# A minibinder against a Chloroflexota MIP18 family-like domain-containing protein

The starting design was a helical minibinder of 65 residues, seated against a MIP18 family-like domain-containing protein from Chloroflexota.

Target sequence: MMNETNTEMDYGARPAGMALGADDPLARPSYPIVTPGSPADNIKTALRQVVDPEIGLEVVQLGLIREITLDSDPPEIKMMLTTPFCPYGGWLIQQVKDVSESVAGFTIKVTLLPDLWDPDMMEDPGLLSGW

Starting design: SNAPVAELYDGYLDAMAARGGRAELERLARGMTRAEALHYIREFQNYAKSESMKLFLDILRRLYQ

Predicted structure:
Amino acid sequence: MMNETNTEMDYGARPAGMALGADDPLARPSYPIVTPGSPADNIKTALRQVVDPEIGLEVVQLGLIREITLDSDPPEIKMMLTTPFCPYGGWLIQQVKDVSESVAGFTIKVTLLPDLWDPDMMEDPGLLSGW
Amino acid sequence: SNAPVAELYDGYLDAMAARGGRAELERLARGMTRAEALHYIREFQNYAKSESMKLFLDILRRLYQ
Repeated sequence: MMNETNTEMDYGARPAGMALGADDPLARPSYPIVTPGSPADNIKTALRQVVDPEIGLEVVQLGLIREITLDSDPPEIKMMLTTPFCPYGGWLIQQVKDVSESVAGFTIKVTLLPDLWDPDMMEDPGLLSGW
Repeated sequence: SNAPVAELYDGYLDAMAARGGRAELERLARGMTRAEALHYIREFQNYAKSESMKLFLDILRRLYQ
């Protein structure tokens, strides 16, 4: 089975909670870029609970959350889907909205971007090895 | 699906139509599987408010029904 040869090999995958700051030369960008400790960062962190059911990885890891802008009217999250018309798309969008609003305490507009998703948008594209 | 999700896809399709008109909507539709197309026809037919969504659903029906 492909999962038995997965990325749990010894190549030094970064554990959760390791520093991901701009000063780490091995760090890949984690989208959306937010100020640590800010309200947008709190939303980004909470969104890691939202899992894409087709892939089994959470939306921040997949790079699906492209921008969080809380100082606009209305406040807005711009996101993508890996496949815009998959049957789970609507549910995933609603989860992003619900989780974000729960953390923020106010209504947030969610906008689906018309761009194509690419594995390079992920924090760690190596998680797709063995698929 | 509910009205808020349908409204979001209205905006998405409006953006795609503004980018490339009917031809762009046709390209999107041809990239879908029949199962996806039938799913979205069923989910959105009673919520289609924009001309882009109405046109897109018509394209899907012609291709897949």

Binder helix 1 ran from the target's helical G90 and I93, across V110 and L112 on a strand, to P114 in a loop. Binder residues Y9, Y12, M32, E36, Y40 and F56 surrounded F85 in another target loop.

All structures and changes in binding described here were predicted, not measured. Each design was made by mutating the incumbent, the best binder so far, and was compared with it.

## Helix 1 and the target's helix

The first mutation, P4→E, replaced a helix 1 proline that had no lasting contact with the target. Relative to the starting design, it made the predicted interaction stronger, and the variant became the incumbent. E4 only brushed target Q94 and K97, while binder S1 gained a backbone hydrogen bond to Q94. Glutamate may have complemented the lysine's charge, or losing proline may have let the binder's N-terminus settle differently.

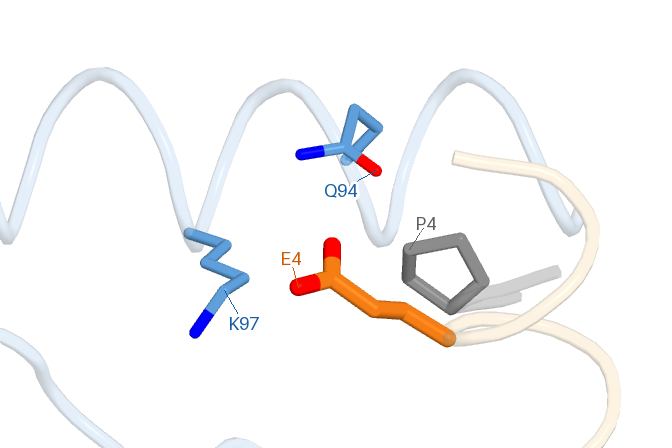
P4→E beside target Q94 and K97, with the old side chain gray, the new one orange and target residues blue. These views use one predicted model apiece and draw its polar contacts as dashes; the text counts only contacts that most of the models share.

Y9→W changed a tyrosine that hydrogen-bonded to the backbone of target P84 and lay against P84, F85, I93 and L112. It was expected to weaken binding greatly and was not kept. The variant could not be placed reliably on the target. Tryptophan lacks the hydroxyl, and its larger ring probably did not fit this enclosed site.

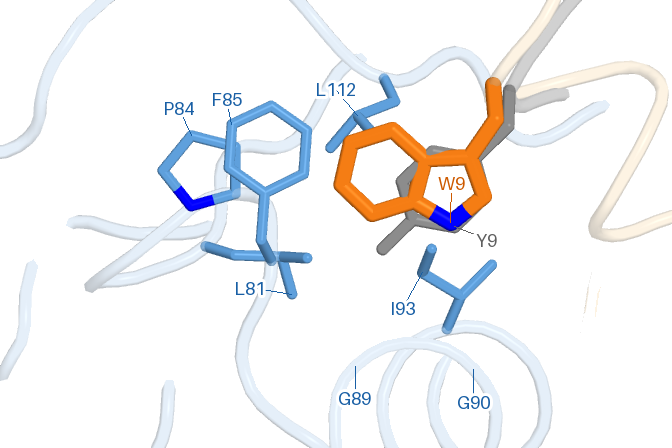
Y9→W among target P84, F85, I93 and L112.

## Helix 3 and the target's F85 loop

Y40→E altered a helix 3 residue that touched target F85 and hydrogen-bonded to the backbone of C86. The computed verdict was a severely impaired binder, and the incumbent stayed. No dependable binding arrangement emerged. Plausibly, a short, charged side chain could neither cover the phenylalanine nor replace the hydrogen bond.

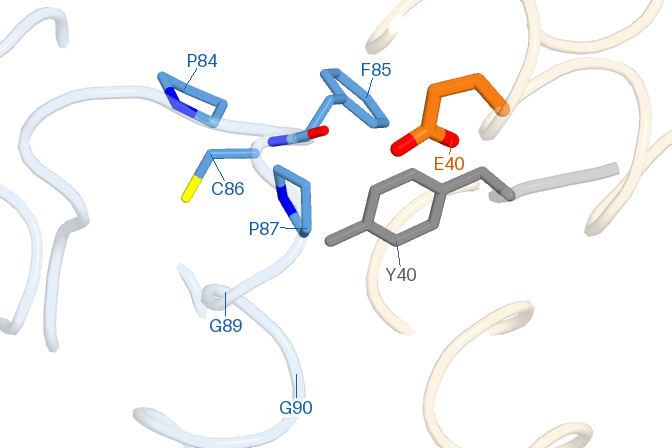
Y40→E near target F85, C86 and P87.

One turn away, E36→R reversed the charge of a residue resting on target F85 and C86. The modelled grip loosened sharply, and the mutation was dropped. With no trustworthy complex to inspect, the cause was uncertain, though arginine's length or positive charge may have been unwelcome so close to the loop.

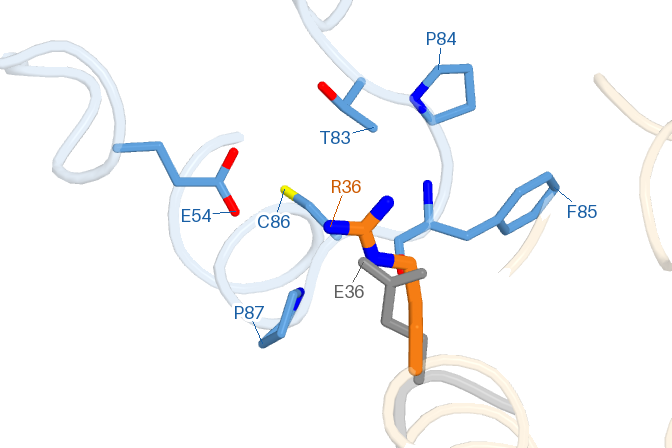
E36→R near target F85, C86 and P87.

E36→I + Y40→W changed both of these neighbours of target F85 and C86 together. Relative to the incumbent, the pair made the predicted interaction weaker and was set aside. I36 touched target F85 and P87, binder L13 reached F85, and binder H39 reached P87. W40 still met F85 but lacked the hydrogen bond to C86. That loss may have outweighed the added packing, although neither mutation was tested alone.

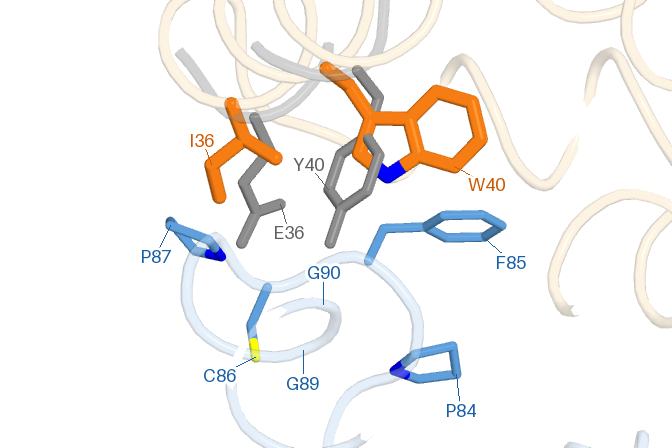
E36→I + Y40→W beside target F85, C86 and P87.

## Along helix 1 and across to helix 3

V5→E put a charge where helix 1 lay against target G90. It was expected to weaken binding, so valine stayed. E5 still touched G90, but S1 lost its hydrogen bond to target Q94. Binder Y9 also left target I93 and switched its hydrogen bond from the backbone of P84 to that of F85. A glycine surface offers a carboxylate little compensation for shedding water, which may have unsettled the helix.

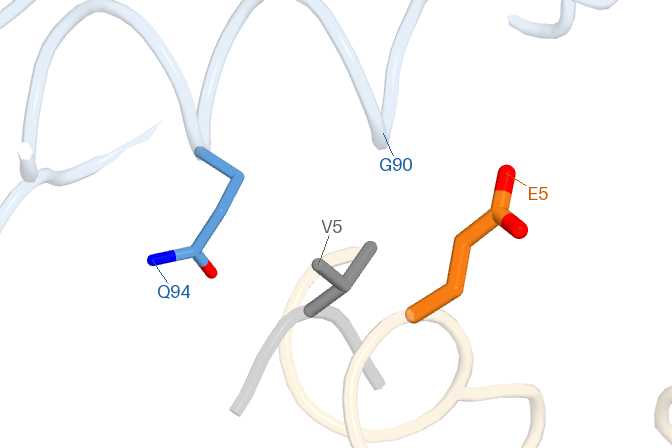
V5→E beside target G90 and Q94.

S1→Y + E36→Y replaced the terminal serine, whose backbone bonded to target Q94, and the glutamate lying on F85 and C86. The predicted grip loosened greatly, and neither mutation was retained. The binder's position was left unresolved. An aromatic ring at 36 might have crowded the loop, but the two effects could not be separated.

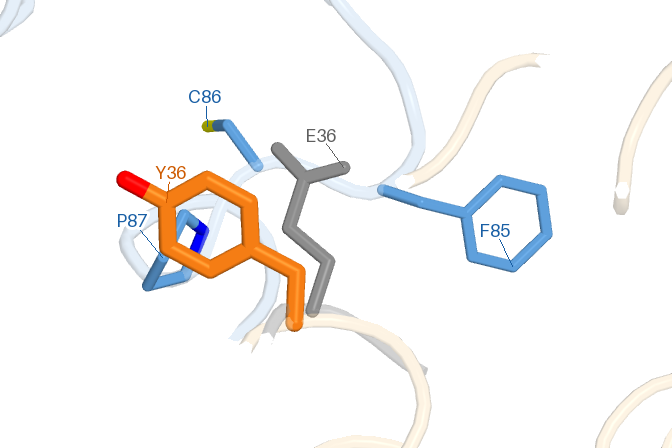
E36→Y, laid onto the earlier design's pose, with target F85, C86 and P87.

Farther along helix 1, M16→V shortened a side chain that leaned on target P114. Relative to the incumbent, it made the computed interaction stronger and was carried forward with E4. V16 only grazed P114, and binder L8 lost a contact with target T111. These contacts did not explain the gain; perhaps a smaller residue let the helix sit more comfortably.

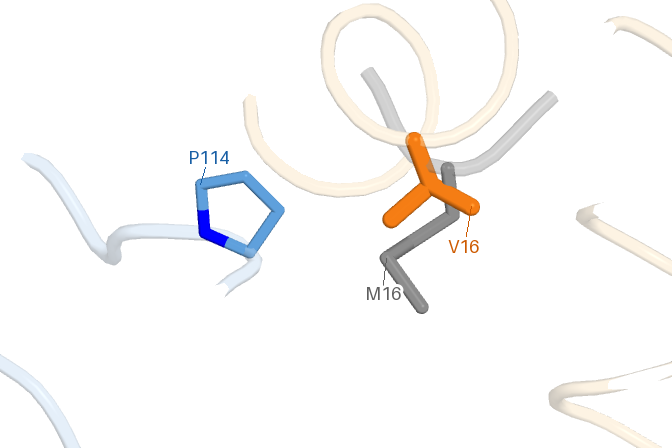
M16→V beside target P114.

E36→N put a shorter, neutral amide in place of the glutamate, which in this incumbent touched target F85. It was expected to leave binding about as it was, and E36 stayed. N36 touched F85 and C86, while binder Y9 left target P84 and hydrogen-bonded to the F85 backbone instead. The negative charge at 36 therefore seemed dispensable, with a modest polar residue serving equally well.

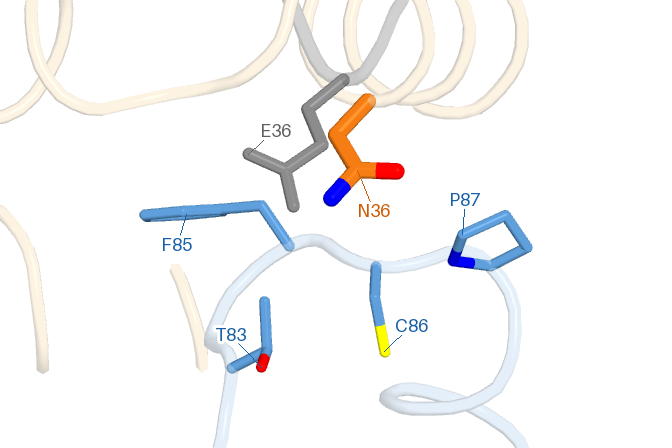
E36→N near target T83, F85, C86 and P87.

## Around target F85 and G90

F56→G removed a helix 4 ring that rested against target F85. The predicted verdict was a much poorer binder, and it was discarded. G56 scarcely reached F85, and the binder shifted. Its Y9 found target L81 and the C86 backbone, but L8 lost target I93 and V110, and S1 lost its bond to Q94. The ring probably formed one wall of the pocket for F85 and helped fix the binder's orientation.

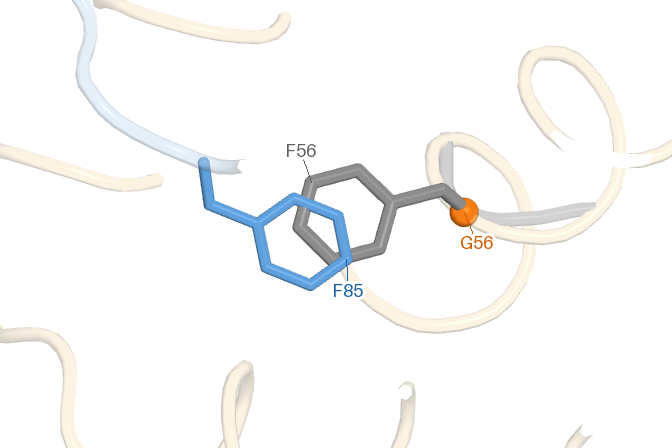
F56→G beside target F85, with the old binder laid onto the new pose.

F56→P exchanged the same partner of target F85 for proline. The modelled grip loosened drastically, so phenylalanine remained. No credible placement was found. Besides removing the aromatic surface, proline lacks the backbone NH used in helical hydrogen bonding and may have distorted helix 4.

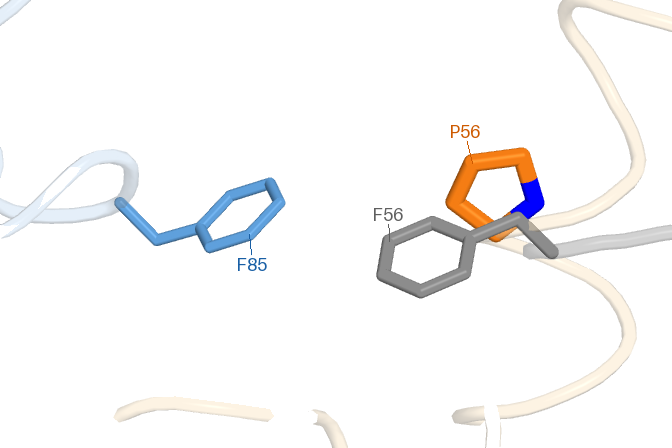
F56→P, laid onto the earlier design's pose, beside target F85.

Back on helix 1, V5→Y enlarged the residue facing target G90. Relative to the incumbent, it made the predicted interaction weaker and was not adopted. Y5 kept the contact and added a hydrogen bond to the G90 backbone, yet S1 lost its bond to target Q94. Glutamate had cost the same bond, suggesting that this close approach between helices suited a compact, nonpolar residue.

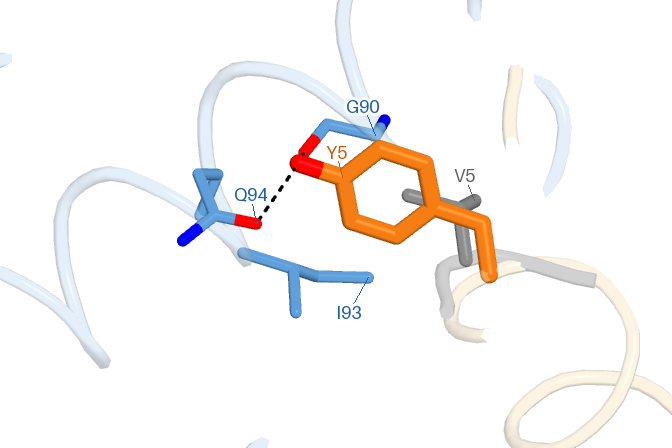
V5→Y near target G90, I93 and Q94.

L28→G took away a helix 2 side chain that touched target F85 in the incumbent. It was expected to weaken binding and was left behind. G28 hardly met F85, and the binder moved: Y9 bonded to the backbones of target C86 and G89, while L8 lost I93 and V110 and S1 lost Q94. Glycine's flexibility and lack of a side chain may have left the pocket poorly supported.

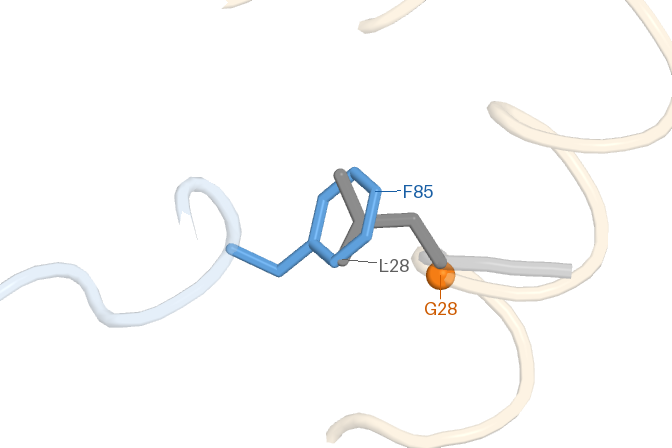
L28→G beside target F85, with the old binder laid onto the new pose.

M32→K changed another neighbour of target F85, in the binder loop between helices 2 and 3. The computed verdict was a badly impaired binder, and the incumbent held. The complex was too uncertain for contacts to be assigned. Lysine resembles methionine in length, so the likely problem was a charged tip in a nonpolar pocket.

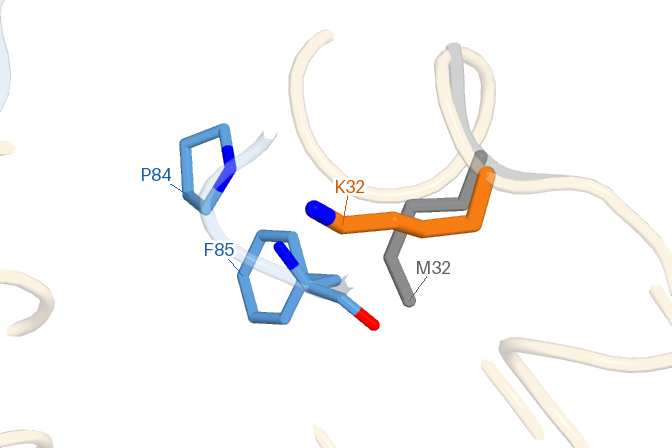
M32→K, laid onto the earlier design's pose, with target P84 and F85.

## The target's strand and neighbouring loops

L8→V trimmed a helix 1 residue lying on target I93, V110 and L112. The predicted grip tightened greatly, and V8 joined E4 and V16 in the incumbent. Valine kept the contacts with I93 and L112, and binder E4 gained a hydrogen bond to target Q94. A shorter hydrophobic side chain may have let helix 1 settle closer.

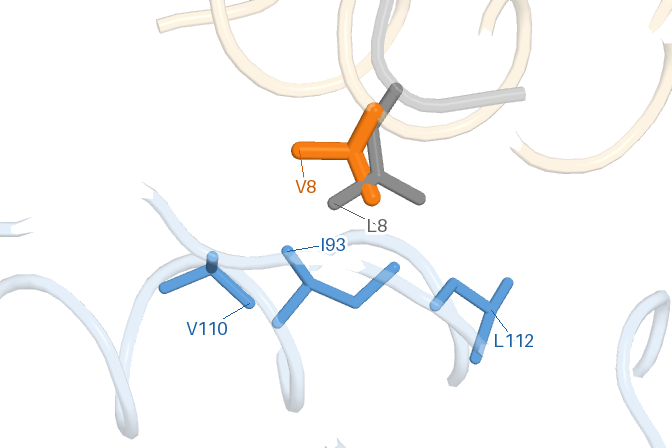
L8→V against target I93, V110 and L112.

L28→E + F44→Y changed the leucine beside target F85 and a helix 3 phenylalanine with no consistent target contact. Relative to the incumbent, the pair made the predicted interaction stronger, and both were kept. E28 only skimmed F85, as Y44 did target G90. Binder E36 gained contact with target C86 and H39 bonded to the P87 backbone, while Y40 lost its bond to C86. Helix 3 may have adjusted along the loop, but neither mutation could be credited alone.

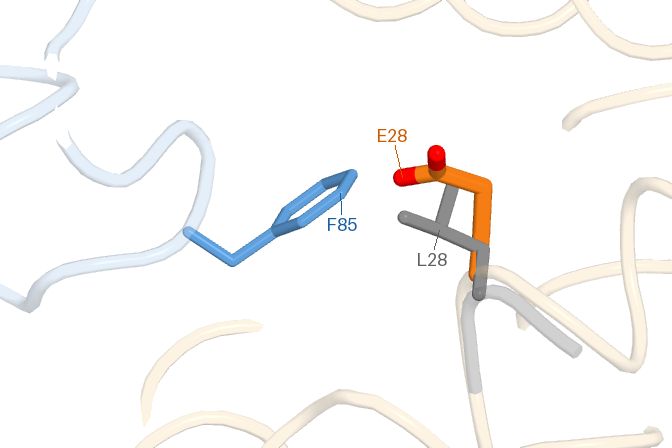
L28→E beside target F85.

Y12→Q replaced a helix 1 ring spanning target P84, F85, L112, L113 and P114. It was expected to weaken binding severely and was rejected. The binder shifted, with Q12 touching target P84 and L116 and bonding to the backbones of P114 and D115. Binder S1 and E4 both lost their bonds to target Q94. The new polar contacts apparently could not replace a broad ring bridging two target loops.

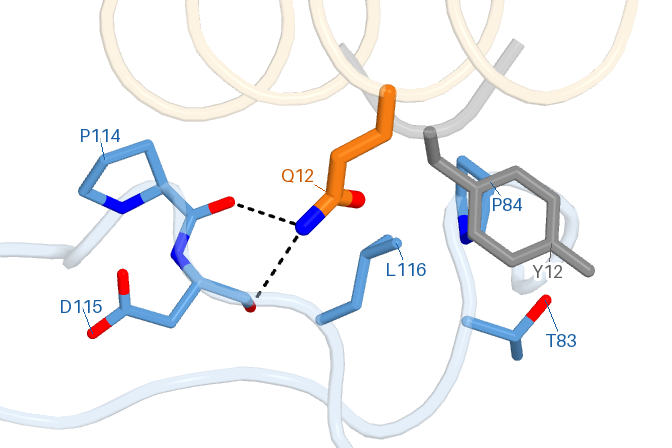
Y12→Q near target P84, P114, D115 and L116, with the old binder laid onto the new pose.

## The whole interface

The best design carried P4→E + L8→V + M16→V + L28→E + F44→Y. It was predicted to bind far better than the starting design, with a confidently modelled interface.

Final sequence: SNAEVAEVYDGYLDAVAARGGRAELEREARGMTRAEALHYIREYQNYAKSESMKLFLDILRRLYQ

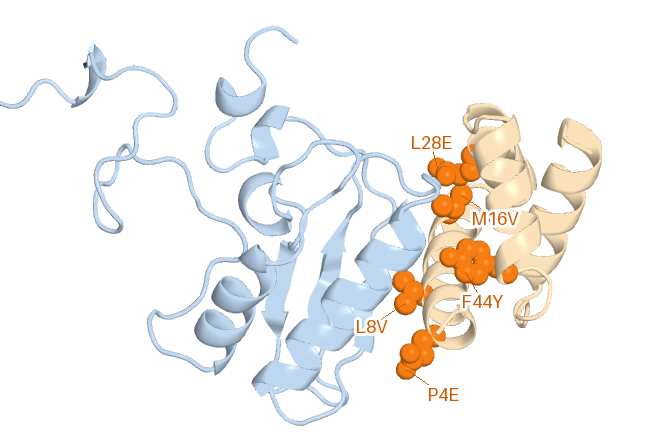
The final complex, with the target pale blue, the binder pale orange and side chains that differ from the start as orange spheres.

The predictions favored a binder that enclosed target F85 with aromatic and nonpolar side chains: Y9, Y12, M32, Y40 and F56. Y9 also bonded to the target's P84 backbone, and Y12 reached across to P114. Elsewhere on helix 1, they favored compact valines at 5, 8 and 16, and glutamate at 4 near target Q94 and K97. Binder position 36 accepted glutamate or asparagine, while E28 and Y44 were supported only as a pair.

The predictions disfavored charge at binder positions 5, 32 and 40, bulkier residues at 5 and 9, arginine at 36, glycine at 28, and loss of the ring at 12 or 56. Added contacts alone were a poor guide, since several designs gained hydrogen bonds while their predicted binding fell.